# Replacements in a minibinder against an Azospirillum phasin domain

The target was a phasin domain-containing protein from Azospirillum, possibly a single domain of it. Its site was a long, largely hydrophobic helical surface interspersed with polar side chains.

Target sequence: MNQFSPKSLETVAAQAKEQYEGLVKAGQEQTVKQFEQTATAAKEQFEKTAAQLLKSYEDLQAAGKANVEALIASSTIAAKGAEDLGREVVAYGQSALDKSITTGKALLTARTLQEVVELQNDFLKSSFDSLLAETSRLQELGTKVTNDALAPLNARVTATVETFSKPIAA

Starting binder sequence: RKKIILKLIKKNMEFFLAQLKLMKKVLKKLSKETGNPGGDIAAKAVEKGIKKFEKMYKKAMEELLD

Here is the predicted structure of the unmutated complex.
Amino acid sequence: MNQFSPKSLETVAAQAKEQYEGLVKAGQEQTVKQFEQTATAAKEQFEKTAAQLLKSYEDLQAAGKANVEALIASSTIAAKGAEDLGREVVAYGQSALDKSITTGKALLTARTLQEVVELQNDFLKSSFDSLLAETSRLQELGTKVTNDALAPLNARVTATVETFSKPIAA
Amino acid sequence: RKKIILKLIKKNMEFFLAQLKLMKKVLKKLSKETGNPGGDIAAKAVEKGIKKFEKMYKKAMEELLD
């Protein structure tokens, strides 16, 4: 959420007005010419502040559009990543199911208890090794999806900081 | 013989499903400990896969028995 405060800008304008009024009050000891120079300076500062407010409003509108676009891009990346993760899990599950069916068929044709034990042990070891590898793969994929989806949002944070850290000056 | 082998196949499938549920829990825990939601996203994909895999198991058992 972009941090923009109209109170900050109103405070600057109010301070300029207060400074002008204070100088007018003290000006009973000052020449008419000195008073006019002070009033002109306050008017010019007020006009510069108003121009900066207008530019800030335009920047806010552009930032709003950019923020919506970044949210859409992030959501698109997240959706594609979720699809990739789902596809990976389904492929793993199909491979594991095929292995279970193959092992089952081999068990049906086994002639000795030794063959049954070996087939079952090989299946369990292979399945566990596959589980560990797939868990690592899914963790890596989930981390990548997260980082890729956050990139457009992080770019908006950086751009927002740069926009609101620039001085209000002519 | 066939009855014993079908029981082994059923247990192998139940073991695999239990491992998928463990995978989901591990991924959720990794997400919480790292502060990165990647594990939660992966765990959600695993949860969807568990449901799909249970359907595939049911169909595969019907084919094996036939």

The 66-residue binder met the site with two helices and the loop between them. All structures and binding changes described here were computational predictions, not experimental observations. Every replacement was made in the binder.

Design 1. M23N/G49W altered both helices. M23 had rested against target Y92, L131, E134 and T135, while G49 had only grazed target V89. Predicted engagement of the target waned sharply relative to the starting binder, which was retained. No reliable binding pose emerged. Lost hydrophobic packing or crowding by tryptophan could have been responsible.

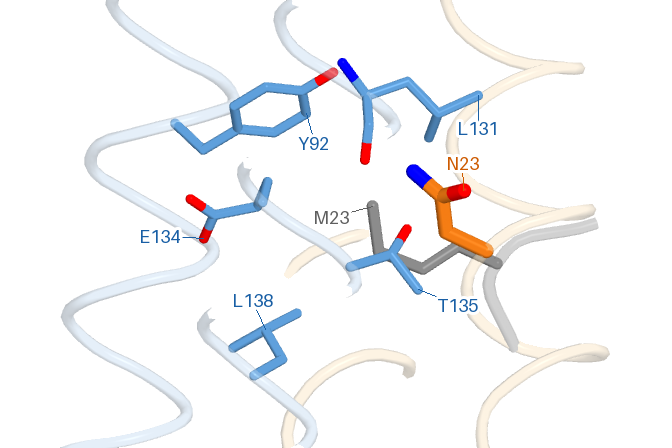
M23N overlaid on the earlier pose, with the old side chain gray, the new one orange, and target Y92, L131, E134, T135 and L138 blue. Throughout, dashed lines are the polar contacts of just the one model drawn; the text follows the consensus of the predictions, so the two can differ.

Design 2. F16N replaced a first-helix ring that had lain against target Y92, G93 and A96. Following F16N, the target was predicted to be bound better than by the starting binder, and the replacement was kept. N16 still touched A96 and hydrogen-bonded to its backbone and to target S100, suggesting that this spot suited a polar amide.

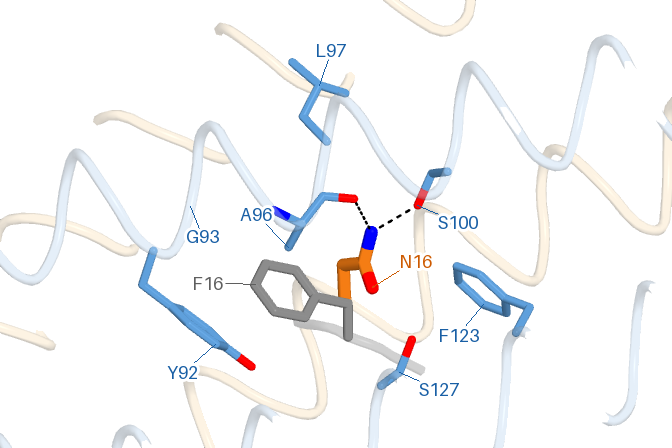
F16N beside target Y92, G93, A96 and S100.

Design 3. I9V/I41L changed I9, which had contacted target G104 and L108, and I41, which had brushed target L85 and T146. Set against the best design so far, the variant was predicted to bind about the same and was not adopted. V9 scarcely reached G104, whereas L41 settled against target L85 and V145. The loss and gain may have cancelled.

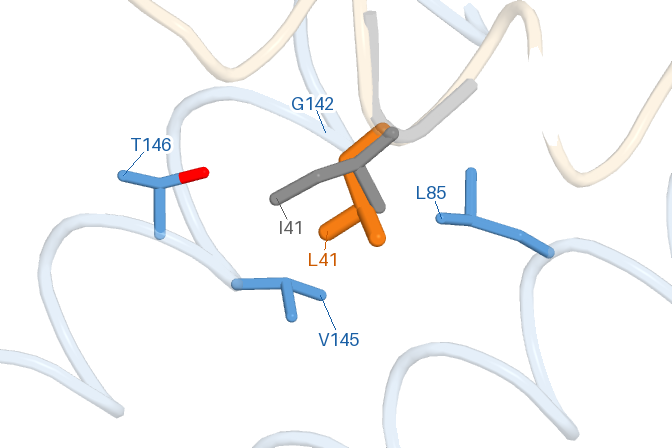
I41L near target L85, V145 and T146.

Design 4. N12P/F53L replaced N12, which had hydrogen-bonded to target Q120 and touched F123, and F53, which had covered target V89, V90 and G93. Modelled engagement fell far below that of the best design so far, and the pair was dropped. The variant could not be placed with confidence. Proline may have disrupted the first helix, although the missing aromatic ring could also have mattered.

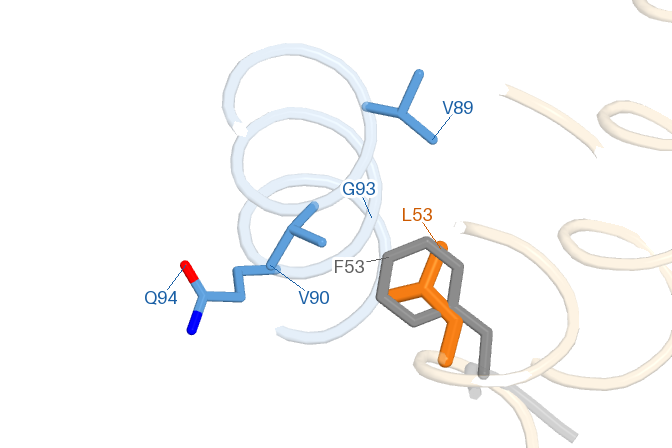
F53L near target V89, V90, G93 and Q94.

Design 5. N12R/P37R put arginines in place of N12, the partner of target Q120 and F123, and P37, which had leaned on target T146. Following these replacements, the target was expected to be bound far worse than by the best design so far, so neither was kept. No dependable pose was found. Either long, charged side chain may have fitted poorly where a compact one had sat.

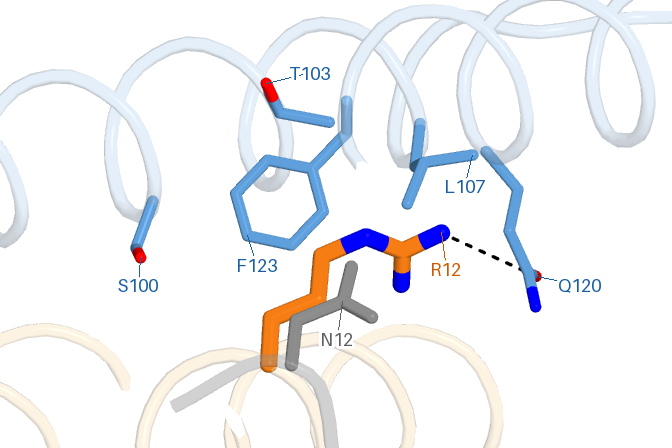
N12R among target S100, L107, Q120 and F123.

Design 6. Q19L/L20F changed neighbours in the first helix. Q19 had touched target S127 and L131, hydrogen-bonding to the S127 backbone, and L20 had touched target Y92. Compared with the best design so far, the variant was predicted to bind tighter, and both replacements joined F16N. L19 contacted target S127, F128 and L131, while F20 spanned target V89, Y92 and G93. Broader hydrophobic contact probably outweighed the lost hydrogen bonding.

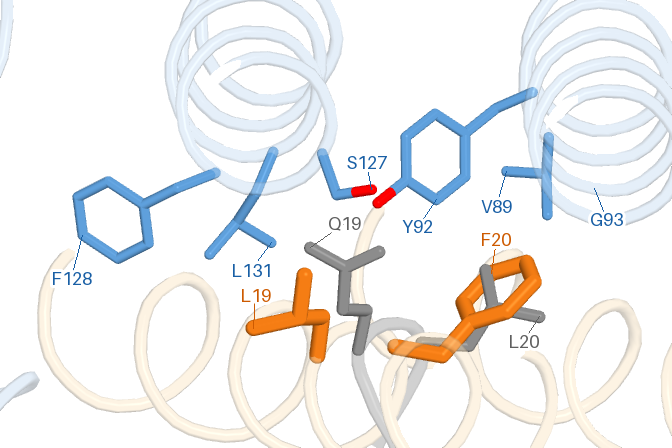
Q19L/L20F with target V89, Y92, G93, S127, F128 and L131, the old binder overlaid on the new pose.

Design 7. L19I/A42M replaced L19, seated against target S127, F128 and L131, and second-helix A42, which had touched target L138. Computed engagement dropped steeply from the best design so far, and the pair was discarded. The variant had no trustworthy pose. Isoleucine's branching near the backbone or methionine's extra length may have spoiled a close fit.

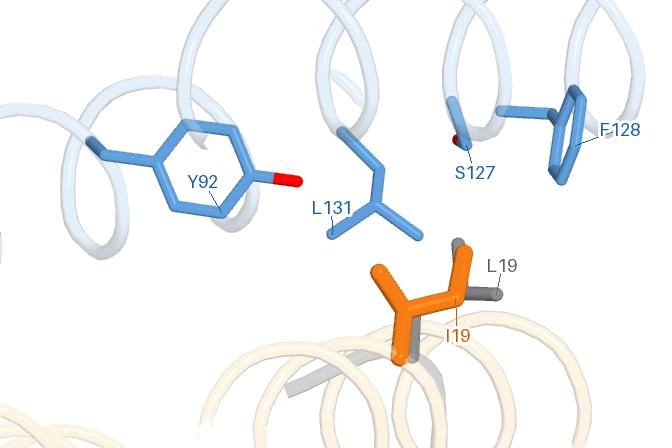
L19I beside target Y92, S127, F128 and L131.

Design 8. I5A/E33Y altered opposite ends of the first helix. I5 had contacted target L108, and E33 had lacked a steady partner. After these replacements, the target was predicted to be bound worse than by the best design so far, and they were left behind. A5 touched target L107 and L108, and Y33 found no lasting contact. Binder M13 and F15 lost their respective contacts with target I101 and S127, perhaps because the helix shifted.

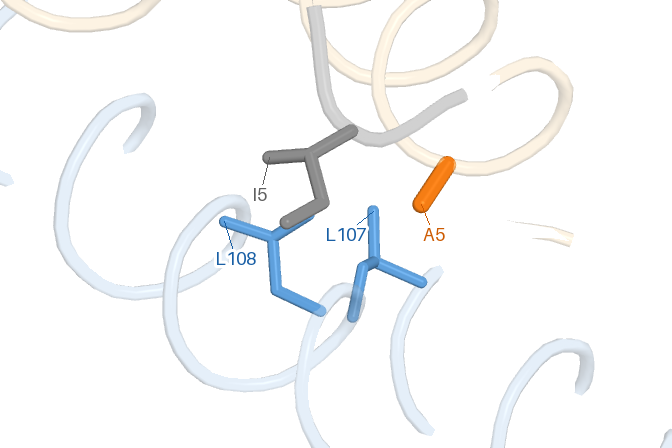
I5A with target L107 and L108, the old binder overlaid on the new pose.

Design 9. L8T/N36D changed L8, which had rested on target L107, and loop residue N36, which had skimmed target T143, T146 and N147. Against the best design so far, the variant bound tighter in the prediction, and both replacements were carried forward. T8 still met L107, D36 packed against and hydrogen-bonded to T143, and binder N12 gained hydrogen bonds with target S100. These polar contacts plausibly helped, though neither replacement was tested alone.

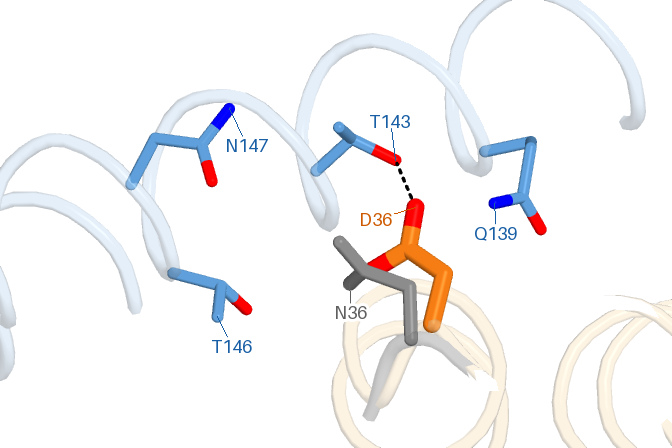
N36D near target T143, T146 and N147.

Design 10. M23H replaced only the methionine lying among target Y92, L131, E134 and T135. Predicted engagement weakened greatly relative to the best design so far, so M23 stayed. No convincing pose remained. This spot apparently favored a flexible, nonpolar chain over a polar one, consistent with design 1.

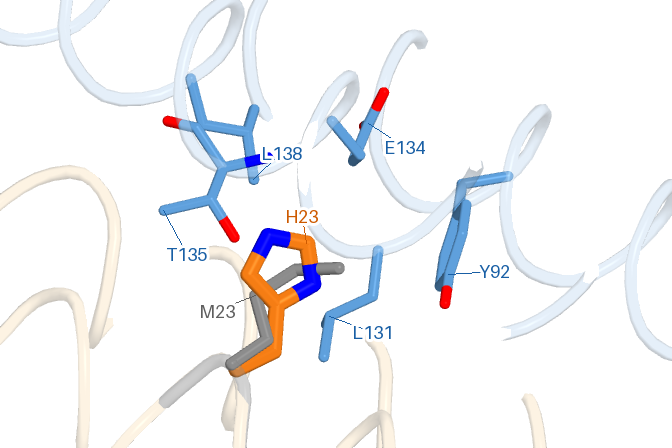
M23H among target Y92, L131, E134, T135 and L138.

Design 11. L27V/K52A shortened L27, which had contacted target T135, L138 and Q139, and K52, which had lain against target V90. Following this pair, the target was expected to be bound worse than by the best design so far, and neither was retained. V27 only grazed T135, and A52 had no steady contact. Reduced reach at either position probably cost packing.

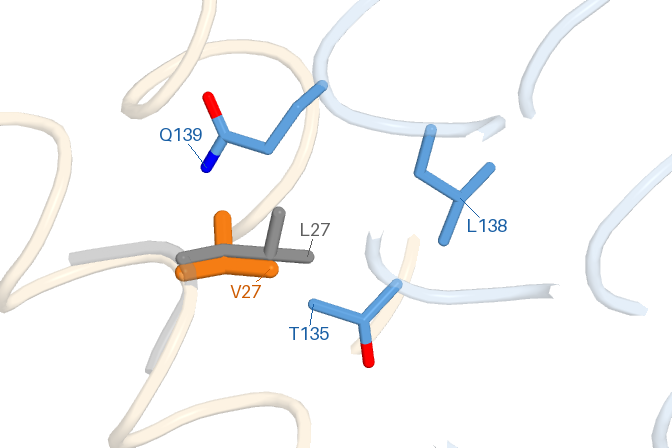
L27V beside target T135, L138 and Q139.

Design 12. L19Q restored the original glutamine where leucine had met target S127, F128 and L131. Beside the best design so far, the variant was predicted to bind more weakly, and L19 stayed. Q19 regained its hydrogen bond to the S127 backbone but lacked the F128 contact, suggesting that nonpolar packing was worth more here.

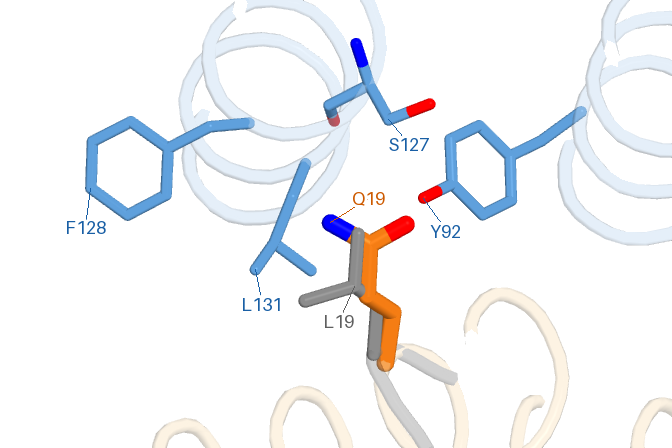
L19Q near target S127, F128 and L131.

Design 13. L19Q/F20L reverted both L19, in contact with target S127, F128 and L131, and F20, in contact with target V89, Y92 and G93. Modelled engagement declined severely from the best design so far, which stood. Q19 behaved as before, L20 reached only Y92, and binder N12 lost its hydrogen bonds with target S100. The larger drop than with L19Q alone implied that F20 made its own contribution.

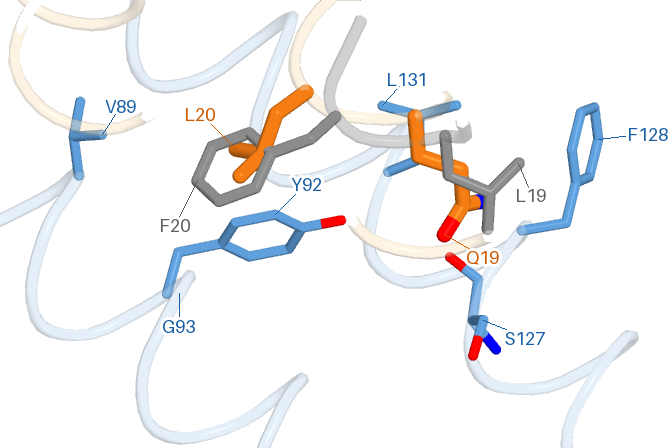
L19Q/F20L with target V89, Y92, G93, S127, F128 and L131.

Design 14. L30T/G39I changed residues flanking the loop. L30 had pressed against target Q139, which G39 had lightly touched. With these replacements, the target was predicted to be bound better than by the best design so far, and both were kept. T30 hydrogen-bonded to Q139, while I39 merely brushed target Q139, G142 and T143. Binder D36 and the G38 backbone gained hydrogen bonds to target T146. Better polar anchoring may have outweighed some packing lost elsewhere, but the credit could not be divided.

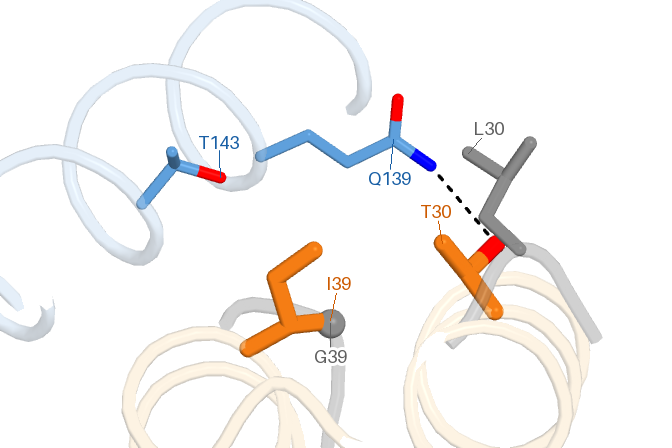
L30T/G39I beside target Q139 and T143.

Design 15. L27E put an acidic side chain where leucine had contacted target L138 and Q139. Relative to the best design so far, the variant was predicted to bind far more weakly and was set aside. E27 hydrogen-bonded to Q139 but no longer touched L138, and binder T30 and D36 lost their respective bonds to target Q139 and T146. The carboxylate probably suited this partly hydrophobic spot poorly and may have competed with T30.

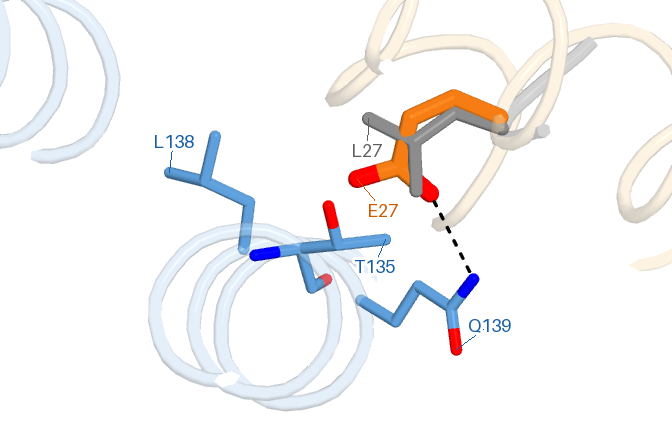
L27E with target T135, L138 and Q139, the old binder overlaid on the new pose.

Design 16. N16Q/T30D replaced N16, which had touched target A96 and hydrogen-bonded to S100, and T30, which had hydrogen-bonded to target Q139. Predicted engagement persisted essentially unchanged, so the best design so far was retained. Q16 contacted target A96 and F123 and bonded to S127, while D30 preserved the bond to Q139. Both positions seemed to tolerate another hydrogen-bonding side chain, at least in combination.

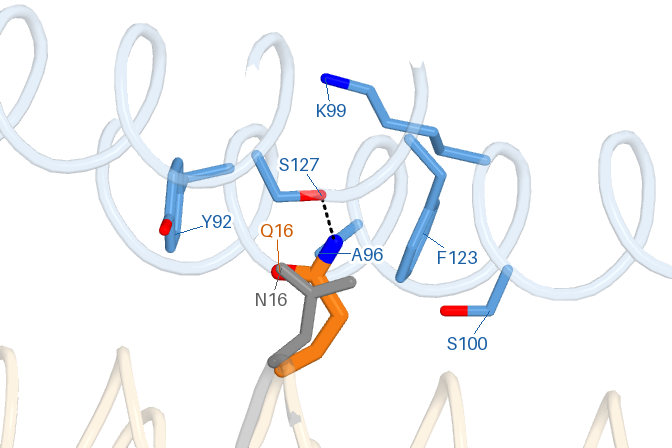
N16Q among target A96, S100, F123 and S127.

The best design overall was design 14, carrying L8T/F16N/Q19L/L20F/L30T/N36D/G39I. Its predicted binding was far better than that of the starting binder, and its interface was modelled with confidence.

Final binder sequence: RKKIILKTIKKNMEFNLALFKLMKKVLKKTSKETGDPGIDIAAKAVEKGIKKFEKMYKKAMEELLD

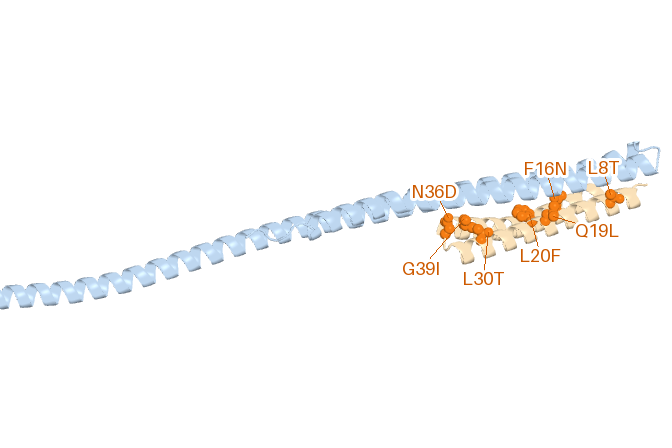
The whole final complex, with the target pale blue, the binder pale orange, and side chains differing from the start as orange spheres.

The predictions favored a hydrophobic centre on the binder's first helix: leucine at 19 against target F128 and L131, phenylalanine at 20 across target V89, Y92 and G93, methionine at 23 against target Y92 and L131, and leucine at 27 against target L138. The second helix added packing along target L85 to L97, although its positions were never tested alone.

On either side of that centre, the predictions favored hydrogen bonding. Binder N12 and an amide at 16 served the region around target S100 and Q120. At the other end, a small polar residue at 30 and aspartate at 36 met target Q139, T143 and T146. The evidence for positions 12, 30 and 36 came only from paired replacements.

The predictions argued against phenylalanine at 16, glutamine at 19, polar residues at 23 and a negative charge at 27. Pairs that included proline or arginine at 12, isoleucine at 19, or a shorter side chain at 5 or 27 also fared poorly. Within the hydrophobic centre, a new hydrogen bond did not appear to repay lost packing.